A methionine, first in the target chain, sits at the heart of this binding site, with loops from both antibody chains gathered around it. The target is a bacterial NAD-dependent epimerase/dehydratase family protein, possibly just one domain of it, and the binder is an antibody Fv.

Target: MRVFLTGSTGFIGGSLATELLRSGHEVVGLTRSPAAVKPLAELGVEPVVGSLDDPVLLAREAARADAVINAADSDHHGAVVALSEALAGSGKPLLHTSVQHRGG

Starting design: VH: QVQLQQPGAELVKPGASVKLSCKASGYTFTKHFMNWVKQRPGQGLEWIGNVVPRFDEINYNEKFKNKATLTVDTSSSTAYMQLSSLTSDDSAFYYCVRMYNIDLDYWGQGTLVTVSA VL: EIVMTQAAPSVPVTPGESVSISCRSSKSLKDFFGFILLNWFLQRPGQSPQLLIYRLSNRYSGVPDRFSGSGSETAFTLRTSRVEAEDVGVYYCMQNVQSPFTFGSGTKLELK

Structure prediction before any mutation:
Amino acid sequence: MRVFLTGSTGFIGGSLATELLRSGHEVVGLTRSPAAVKPLAELGVEPVVGSLDDPVLLAREAARADAVINAADSDHHGAVVALSEALAGSGKPLLHTSVQHRGG
Amino acid sequence: QVQLQQPGAELVKPGASVKLSCKASGYTFTKHFMNWVKQRPGQGLEWIGNVVPRFDEINYNEKFKNKATLTVDTSSSTAYMQLSSLTSDDSAFYYCVRMYNIDLDYWGQGTLVTVSA
Amino acid sequence: EIVMTQAAPSVPVTPGESVSISCRSSKSLKDFFGFILLNWFLQRPGQSPQLLIYRLSNRYSGVPDRFSGSGSETAFTLRTSRVEAEDVGVYYCMQNVQSPFTFGSGTKLELK
Repeated sequence: MRVFLTGSTGFIGGSLATELLRSGHEVVGLTRSPAAVKPLAELGVEPVVGSLDDPVLLAREAARADAVINAADSDHHGAVVALSEALAGSGKPLLHTSVQHRGG
Repeated sequence: QVQLQQPGAELVKPGASVKLSCKASGYTFTKHFMNWVKQRPGQGLEWIGNVVPRFDEINYNEKFKNKATLTVDTSSSTAYMQLSSLTSDDSAFYYCVRMYNIDLDYWGQGTLVTVSA
Repeated sequence: EIVMTQAAPSVPVTPGESVSISCRSSKSLKDFFGFILLNWFLQRPGQSPQLLIYRLSNRYSGVPDRFSGSGSETAFTLRTSRVEAEDVGVYYCMQNVQSPFTFGSGTKLELK
């Protein structure tokens, strides 16, 4: 499946990306940093450069995906709302990490 | 356009080995898993295993782990399956099958392996 | 290993008729995301199998809209309306929720 993943360069997000790729899924990873594009692509993740503050971007990538995982390293209410609204009524799963890892 | 080229037939003797090829074109070979499926005449389909090129990792159905050896050559975009210690039970069609986003979406035409004394 | 069961080995049909093909699994086919990973393939005479339906109810590209899939976590139905001559062949269900991937024994759709 095509999975849109936020927090793709974080501890939890990076581990999820690897597991999804090893199962045969396509992973689209949001990153704020252009410097992360090459490492993500080498891992096999399709990078999207952008911010959790961009609800249009979040909605577009969520619409292109079969499932969305929000693994961002902070509680970002605006992103949660944008993703939830973009997927409302679609039947597509939206998964949030229940615990944010702060070790990085 | 996606293509998976397999030889049409292989005639082999009992106890021998055969190496079946599957040449892929029309997509990025290393991006997608390659699967192998057996079909005996009058029987259903059996998944043999797959090759995960990006992670250089092979997954086997336990039934076939001592029968089949899966490899890839990324420079030629070709997947291989070697079948060893052939018996009449190995006489079947063998398909290579692309896996796109977990879906077995494109099937080769298959190679008919005939094991005959 | 998940056992896939297709109880009917064949179903005779008249062109233009609607038909249903059943499949059952020995375990739930629900994945981590909550999708049901049940697939349907058609093998026409002399051809390799082709994907019709993936993830329970999604038609693969180029598959006519007269084909539809439905079901629960363990009981599944492929329906085709207005059967055409090109629909003749063997229909297989398959699960890809866990290794090894396993197929049903097939149901042959035959013209009367």

Every structure here is predicted, and every binding verdict is computed from those structures rather than measured. Numbering runs sequentially along each chain. Antibody residues are marked VH or VL; unmarked residues belong to the target.

Initially, VL covers a hydrophobic patch around M1 and L95, while VH meets the stretch from L21 to E26. Each candidate mutates the template, the best design so far.

## Candidate 1: VH 101

What happens to binding if we go with N to R at position 101 of VH?

Prediction: It improves.

Both residues make a backbone hydrogen bond with M1. Arginine turns the hydrogen bond to E26 into a salt bridge and also lies against R2, gains that apparently outweigh having two positive charges close together. Elsewhere, VH R54 picks up a hydrogen bond to the E42 backbone. This becomes the template.

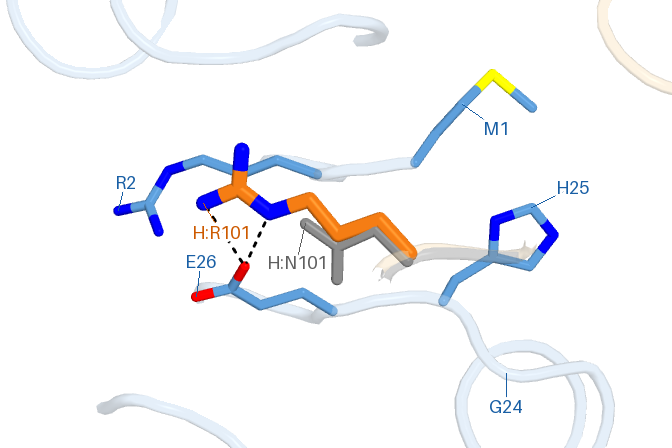
VH N to R at position 101 near M1, R2 and E26, with the old side chain gray, the new one orange and target residues blue. Each close-up shows one of several predicted models, with close polar atoms joined by dashes; only those that persist from model to model count as bonds in the text.

## Candidate 2: VH 33 and 52

Does the VH variant with F to H at position 33 and V to I at position 52 retain less affinity than the template?

Prediction: No, it holds more.

Histidine keeps the ring's contacts with R22, S23 and G24 and adds hydrogen bonds to the backbone of L21 and R22, near a helix end, where carbonyls often lack partners. Isoleucine reaches R22, which valine does not steadily touch. Either could help, and both carry forward.

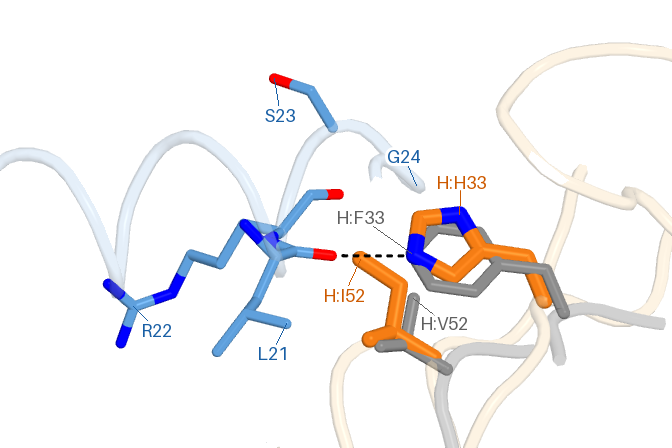
VH F to H at position 33 and V to I at position 52, beside L21 through G24.

## Candidate 3: VH 100

Is Y to K at position 100 of VH favourable or unfavourable for binding?

Prediction: Neither; it looks neutral.

Like tyrosine, lysine only grazes E26, so the opposite charges form no salt bridge. VH H33 also loses contact with S23. The template stays.

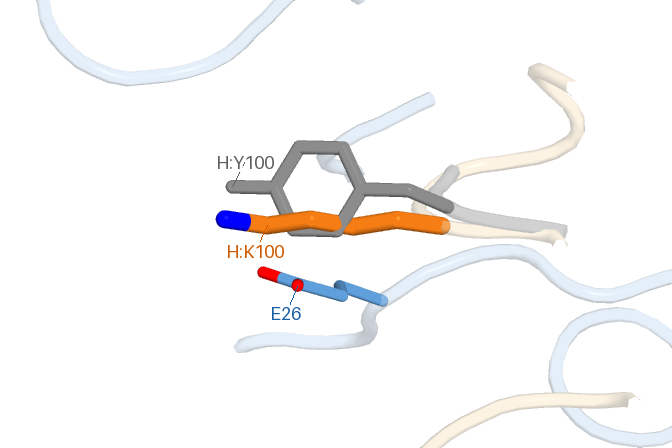
VH Y to K at position 100, with E26.

## Candidate 4: VH 102

Does I to N at position 102 of VH weaken the interaction?

Prediction: No, it is essentially unaffected.

Isoleucine rests against M1, G24 and H25. Asparagine keeps only the H25 packing but gains a backbone hydrogen bond with G24, plausibly an even trade. The mutation is not kept.

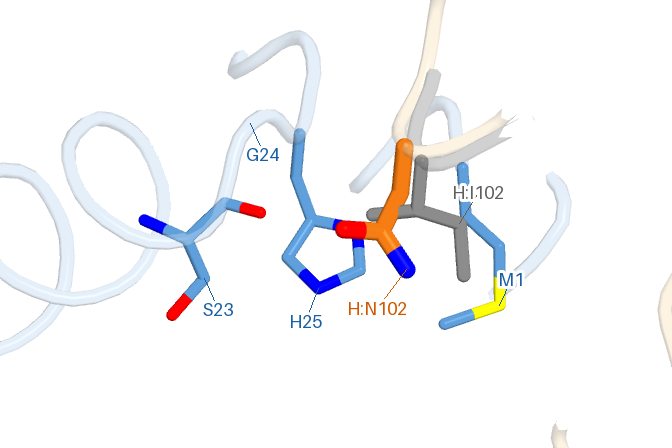
VH I to N at position 102, with M1, G24 and H25.

## Candidate 5: VH 32, 55 and 102

In VH, do H to R at position 32, F to M at position 55 and I to Y at position 102 disrupt association?

Prediction: Yes, association suffers.

Arginine gains a salt bridge to E26, and tyrosine exchanges M1 for S23 and a backbone bond with G24. Methionine loses the phenylalanine's contact with T18. Lost packing may outweigh the gains, though no single mutation can be blamed. The template stands.

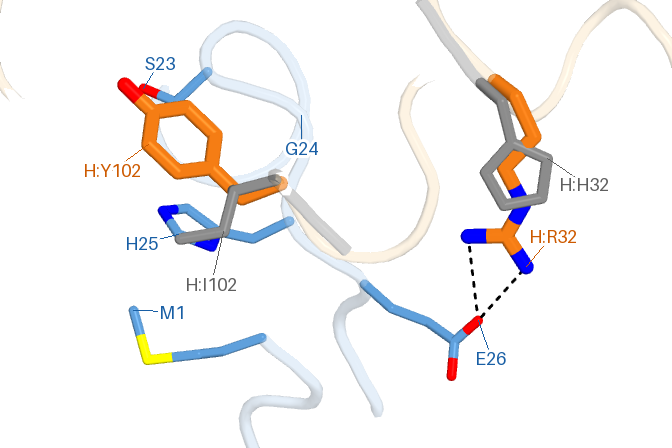
VH I to Y at position 102 and H to R at position 32, with M1 and S23 through E26.

## Candidate 6: VH 101 and VL 55

How do R to H at VH position 101 and R to Q at VL position 55 look for binding?

Prediction: Poor; binding deteriorates sharply.

Histidine reduces the E26 salt bridge to a hydrogen bond, and glutamine gives up the bridge to D66. VH I102 also slips off M1. Removing positive partners from both acidic residues probably contributes, and neither mutation is kept.

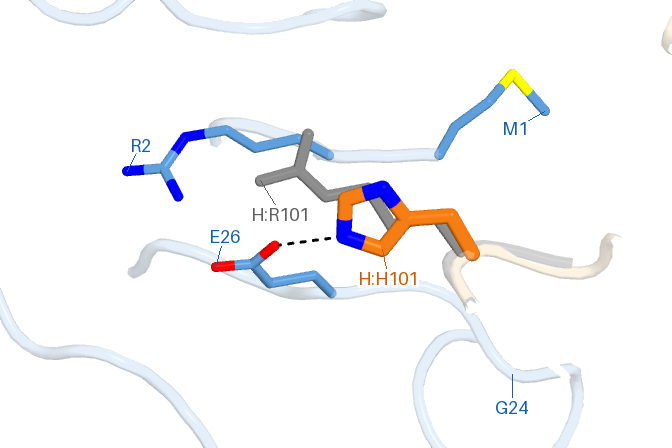
VH R to H at position 101, with M1, R2 and E26.

## Candidate 7: VH 33 and 102

What happens to binding with H to D at position 33 and I to L at position 102, both in VH?

Prediction: It gets weaker.

Aspartate loses histidine's hydrogen bonds and merely brushes R22 and G24. Leucine trades M1 for a backbone bond with G24, much as asparagine does harmlessly in candidate 4, so aspartate is the likelier cause. We keep the template.

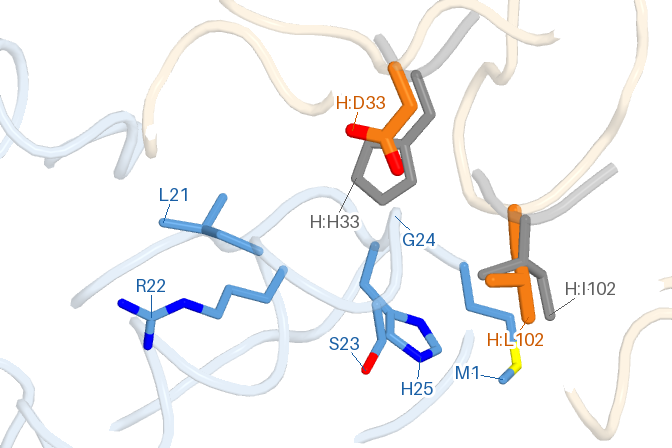
VH I to L at position 102 and H to D at position 33, with M1 and L21 through H25.

## Candidate 8: VH 102, VL 35 and 37

Does the variant with I to Y at VH position 102, F to L at VL position 35 and L to Q at VL position 37 retain less affinity?

Prediction: No, it holds more.

Tyrosine leaves M1, lies against S23 and H25, and bonds backbone to backbone with G24. Leucine preserves the contacts with M1 and P93, while VL 37 has no steady contact before or after. VL R55 loses its D66 salt bridge. The same tyrosine appears in the unsuccessful candidate 5, so credit belongs to the combination, which becomes the template.

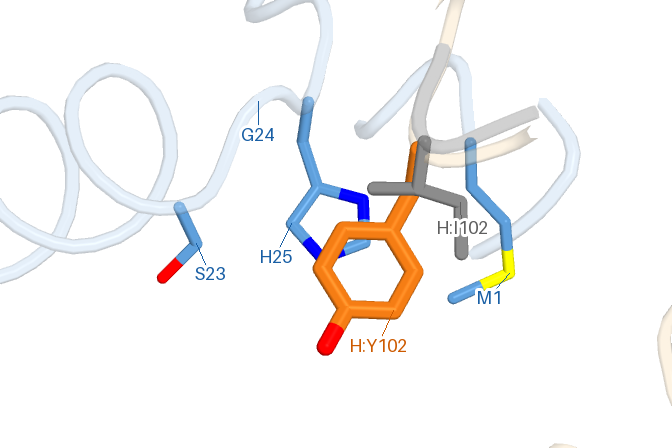
VH I to Y at position 102, with M1, S23, G24 and H25.

## Candidate 9: VL 32, 35 and 55

In VL, are F to L at position 32, L to I at position 35 and R to K at position 55 favourable or unfavourable?

Prediction: Strongly unfavourable.

Isoleucine still meets M1 and P93, and lysine still meets M1, but the new leucine loses the phenylalanine's hold on L95. That missing ring may explain why such conservative changes cost so much. None is kept.

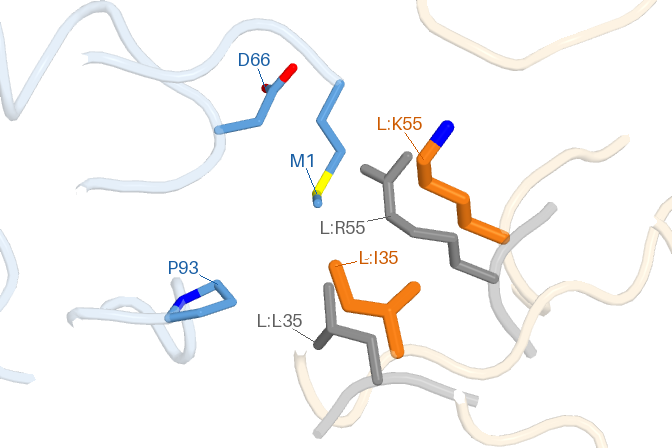
VL L to I at position 35 and R to K at position 55, with M1, D66 and P93.

## Candidate 10: VH 99, VL 32 and 55

Do M to V at VH position 99, F to D at VL position 32 and R to P at VL position 55 weaken the interaction?

Prediction: Yes, severely.

Aspartate, a poor match for a hydrophobic surface, hardly reaches L95. Proline abandons M1 and may distort its loop, while valine loses only a glancing contact with S23. The template is unchanged.

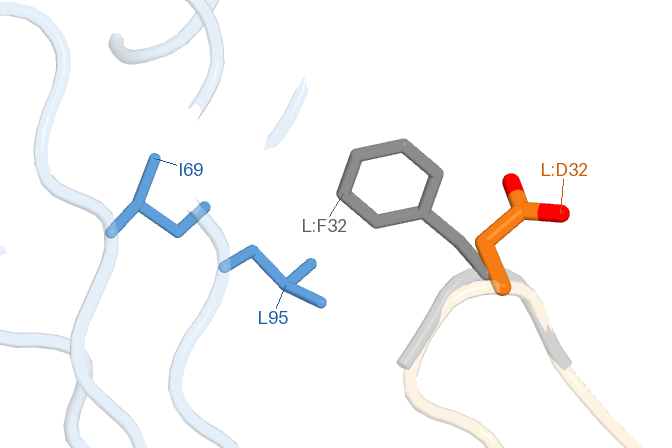
VL F to D at position 32, with I69 and L95.

## Candidate 11: VL 33

Does F to Y at position 33 of VL disrupt association?

Prediction: Yes, association is badly disrupted.

Phenylalanine nestles among M1, L20, A67, I69, P93 and L95. Tyrosine loses L20, A67 and I69, probably because this greasy pocket cannot accommodate its hydroxyl. The salt bridge from VL R55 to D66 returns but does not compensate. Phenylalanine stays.

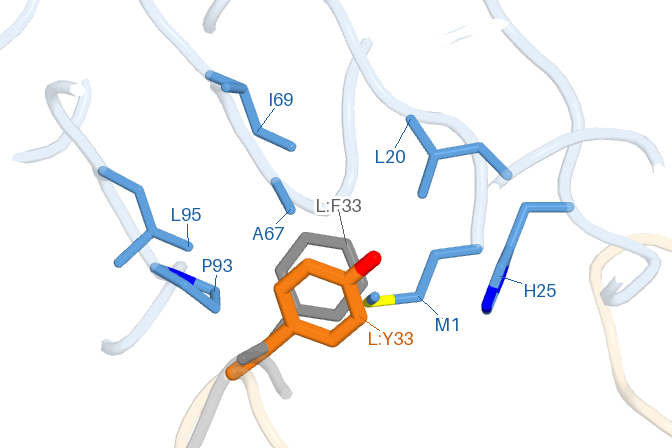
VL F to Y at position 33, with M1, L20, A67, I69, P93 and L95.

## Candidate 12: VH 101

How does R to N at position 101 of VH look for binding?

Prediction: Poor; binding deteriorates.

The backbone bond to M1 survives, but packing against R2 and E26 goes, and the salt bridge reverts to a hydrogen bond. This mirrors candidate 1, and arginine remains.

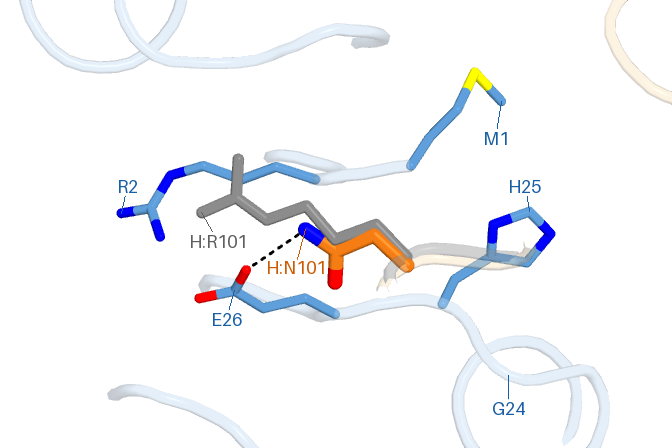
VH R to N at position 101, with M1, R2 and E26.

## Candidate 13: VH 55 and 102

What happens if VH takes F to V at position 55 and Y to W at position 102?

Prediction: Binding gets much weaker.

In the template, these residues cover T18, L21 and R22, and S23 through H25, respectively. The variant cannot be placed reliably on the target, so its contacts offer no explanation. It is set aside.

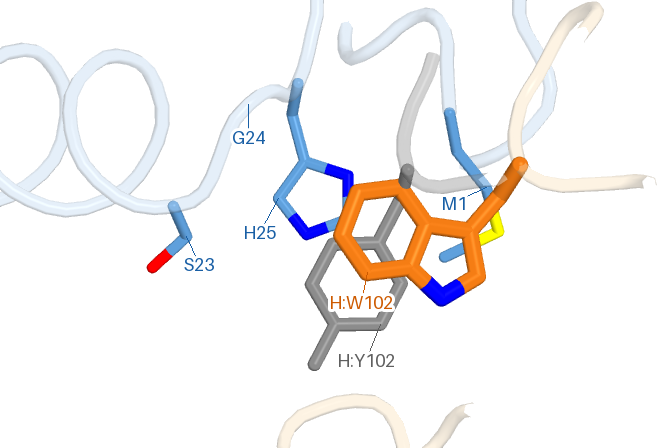
VH Y to W at position 102, with S23, G24 and H25.

## Candidate 14: VH 54, 100 and 102

Does the VH variant with R to M at position 54, Y to L at position 100 and Y to F at position 102 retain less affinity?

Prediction: Yes, far less.

Methionine keeps G44 but loses L43, and VH R101 parts from R2. Leucine and phenylalanine reproduce the tyrosines' contacts. These small shifts do not readily explain so large a drop. The template holds.

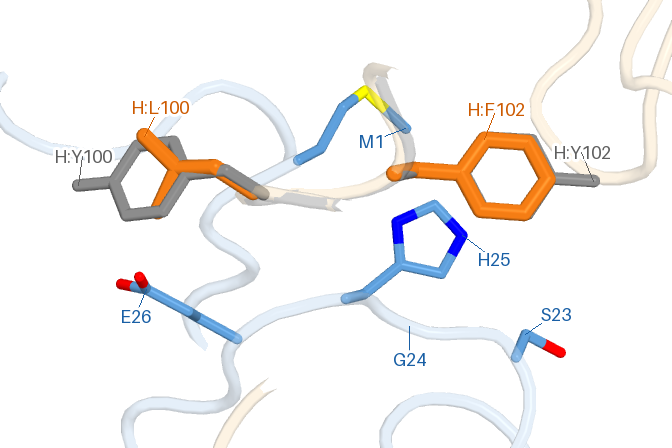
VH Y to F at position 102 and Y to L at position 100, with S23 through E26.

## Candidate 15: VH 33, 57 and 101

In VH, are H to W at position 33, E to I at position 57 and R to N at position 101 favourable or unfavourable?

Prediction: Strongly unfavourable.

No trustworthy bound arrangement emerges. The mutations remove the salt bridge partners of R22 and E26 and put a bulkier ring where histidine bonds to the R22 backbone, all plausible costs. None carries forward.

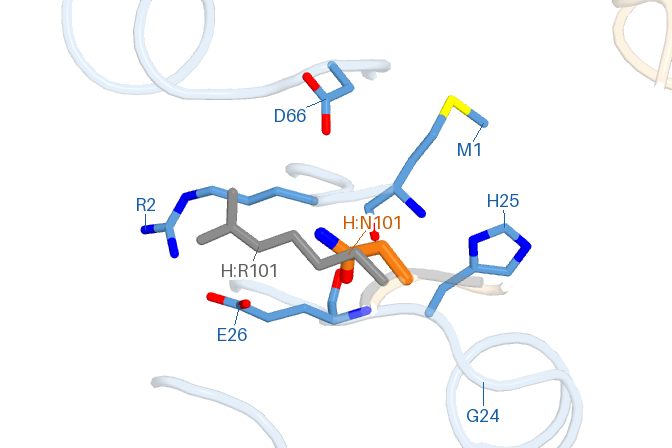
VH R to N at position 101, with the variant overlaid on the earlier design's pose near M1, R2 and E26.

## What this target wants

The best design is candidate 8, predicted to bind far better than the start. It carries VH H33, I52, R101 and Y102, plus VL L35 and Q37.

Final design: VH: QVQLQQPGAELVKPGASVKLSCKASGYTFTKHHMNWVKQRPGQGLEWIGNVIPRFDEINYNEKFKNKATLTVDTSSSTAYMQLSSLTSDDSAFYYCVRMYRYDLDYWGQGTLVTVSA VL: EIVMTQAAPSVPVTPGESVSISCRSSKSLKDFFGLIQLNWFLQRPGQSPQLLIYRLSNRYSGVPDRFSGSGSETAFTLRTSRVEAEDVGVYYCMQNVQSPFTFGSGTKLELK

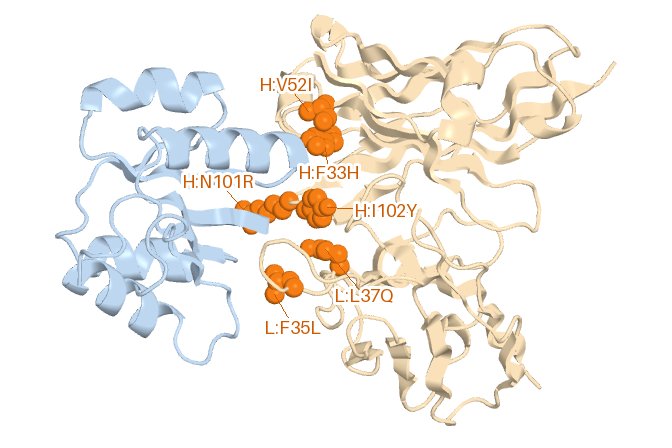
The final complex, with the target pale blue, the binder pale orange and side chains that differ from the start as orange spheres.

The predictions most clearly favour two residues tested in isolation: phenylalanine at VL 33, filling the hydrophobic pocket, and arginine at VH 101, pairing with E26 while its backbone holds M1.

Combined mutations give more tentative support to aromatic rings at VL 32 and VH 55, against L95 and the helix. Around R22, the favoured set is a hydrogen-bonding histidine at VH 33, a hydrophobic isoleucine at VH 52 and an acidic glutamate at VH 57. VH 102 looks more adaptable, since several residues there make the backbone bond with G24.

The models argue against adding a hydroxyl at VL 33, shrinking the rings at VL 32 and VH 55, placing aspartate at VH 33 or VL 32, and removing the charged partners of R22 and E26.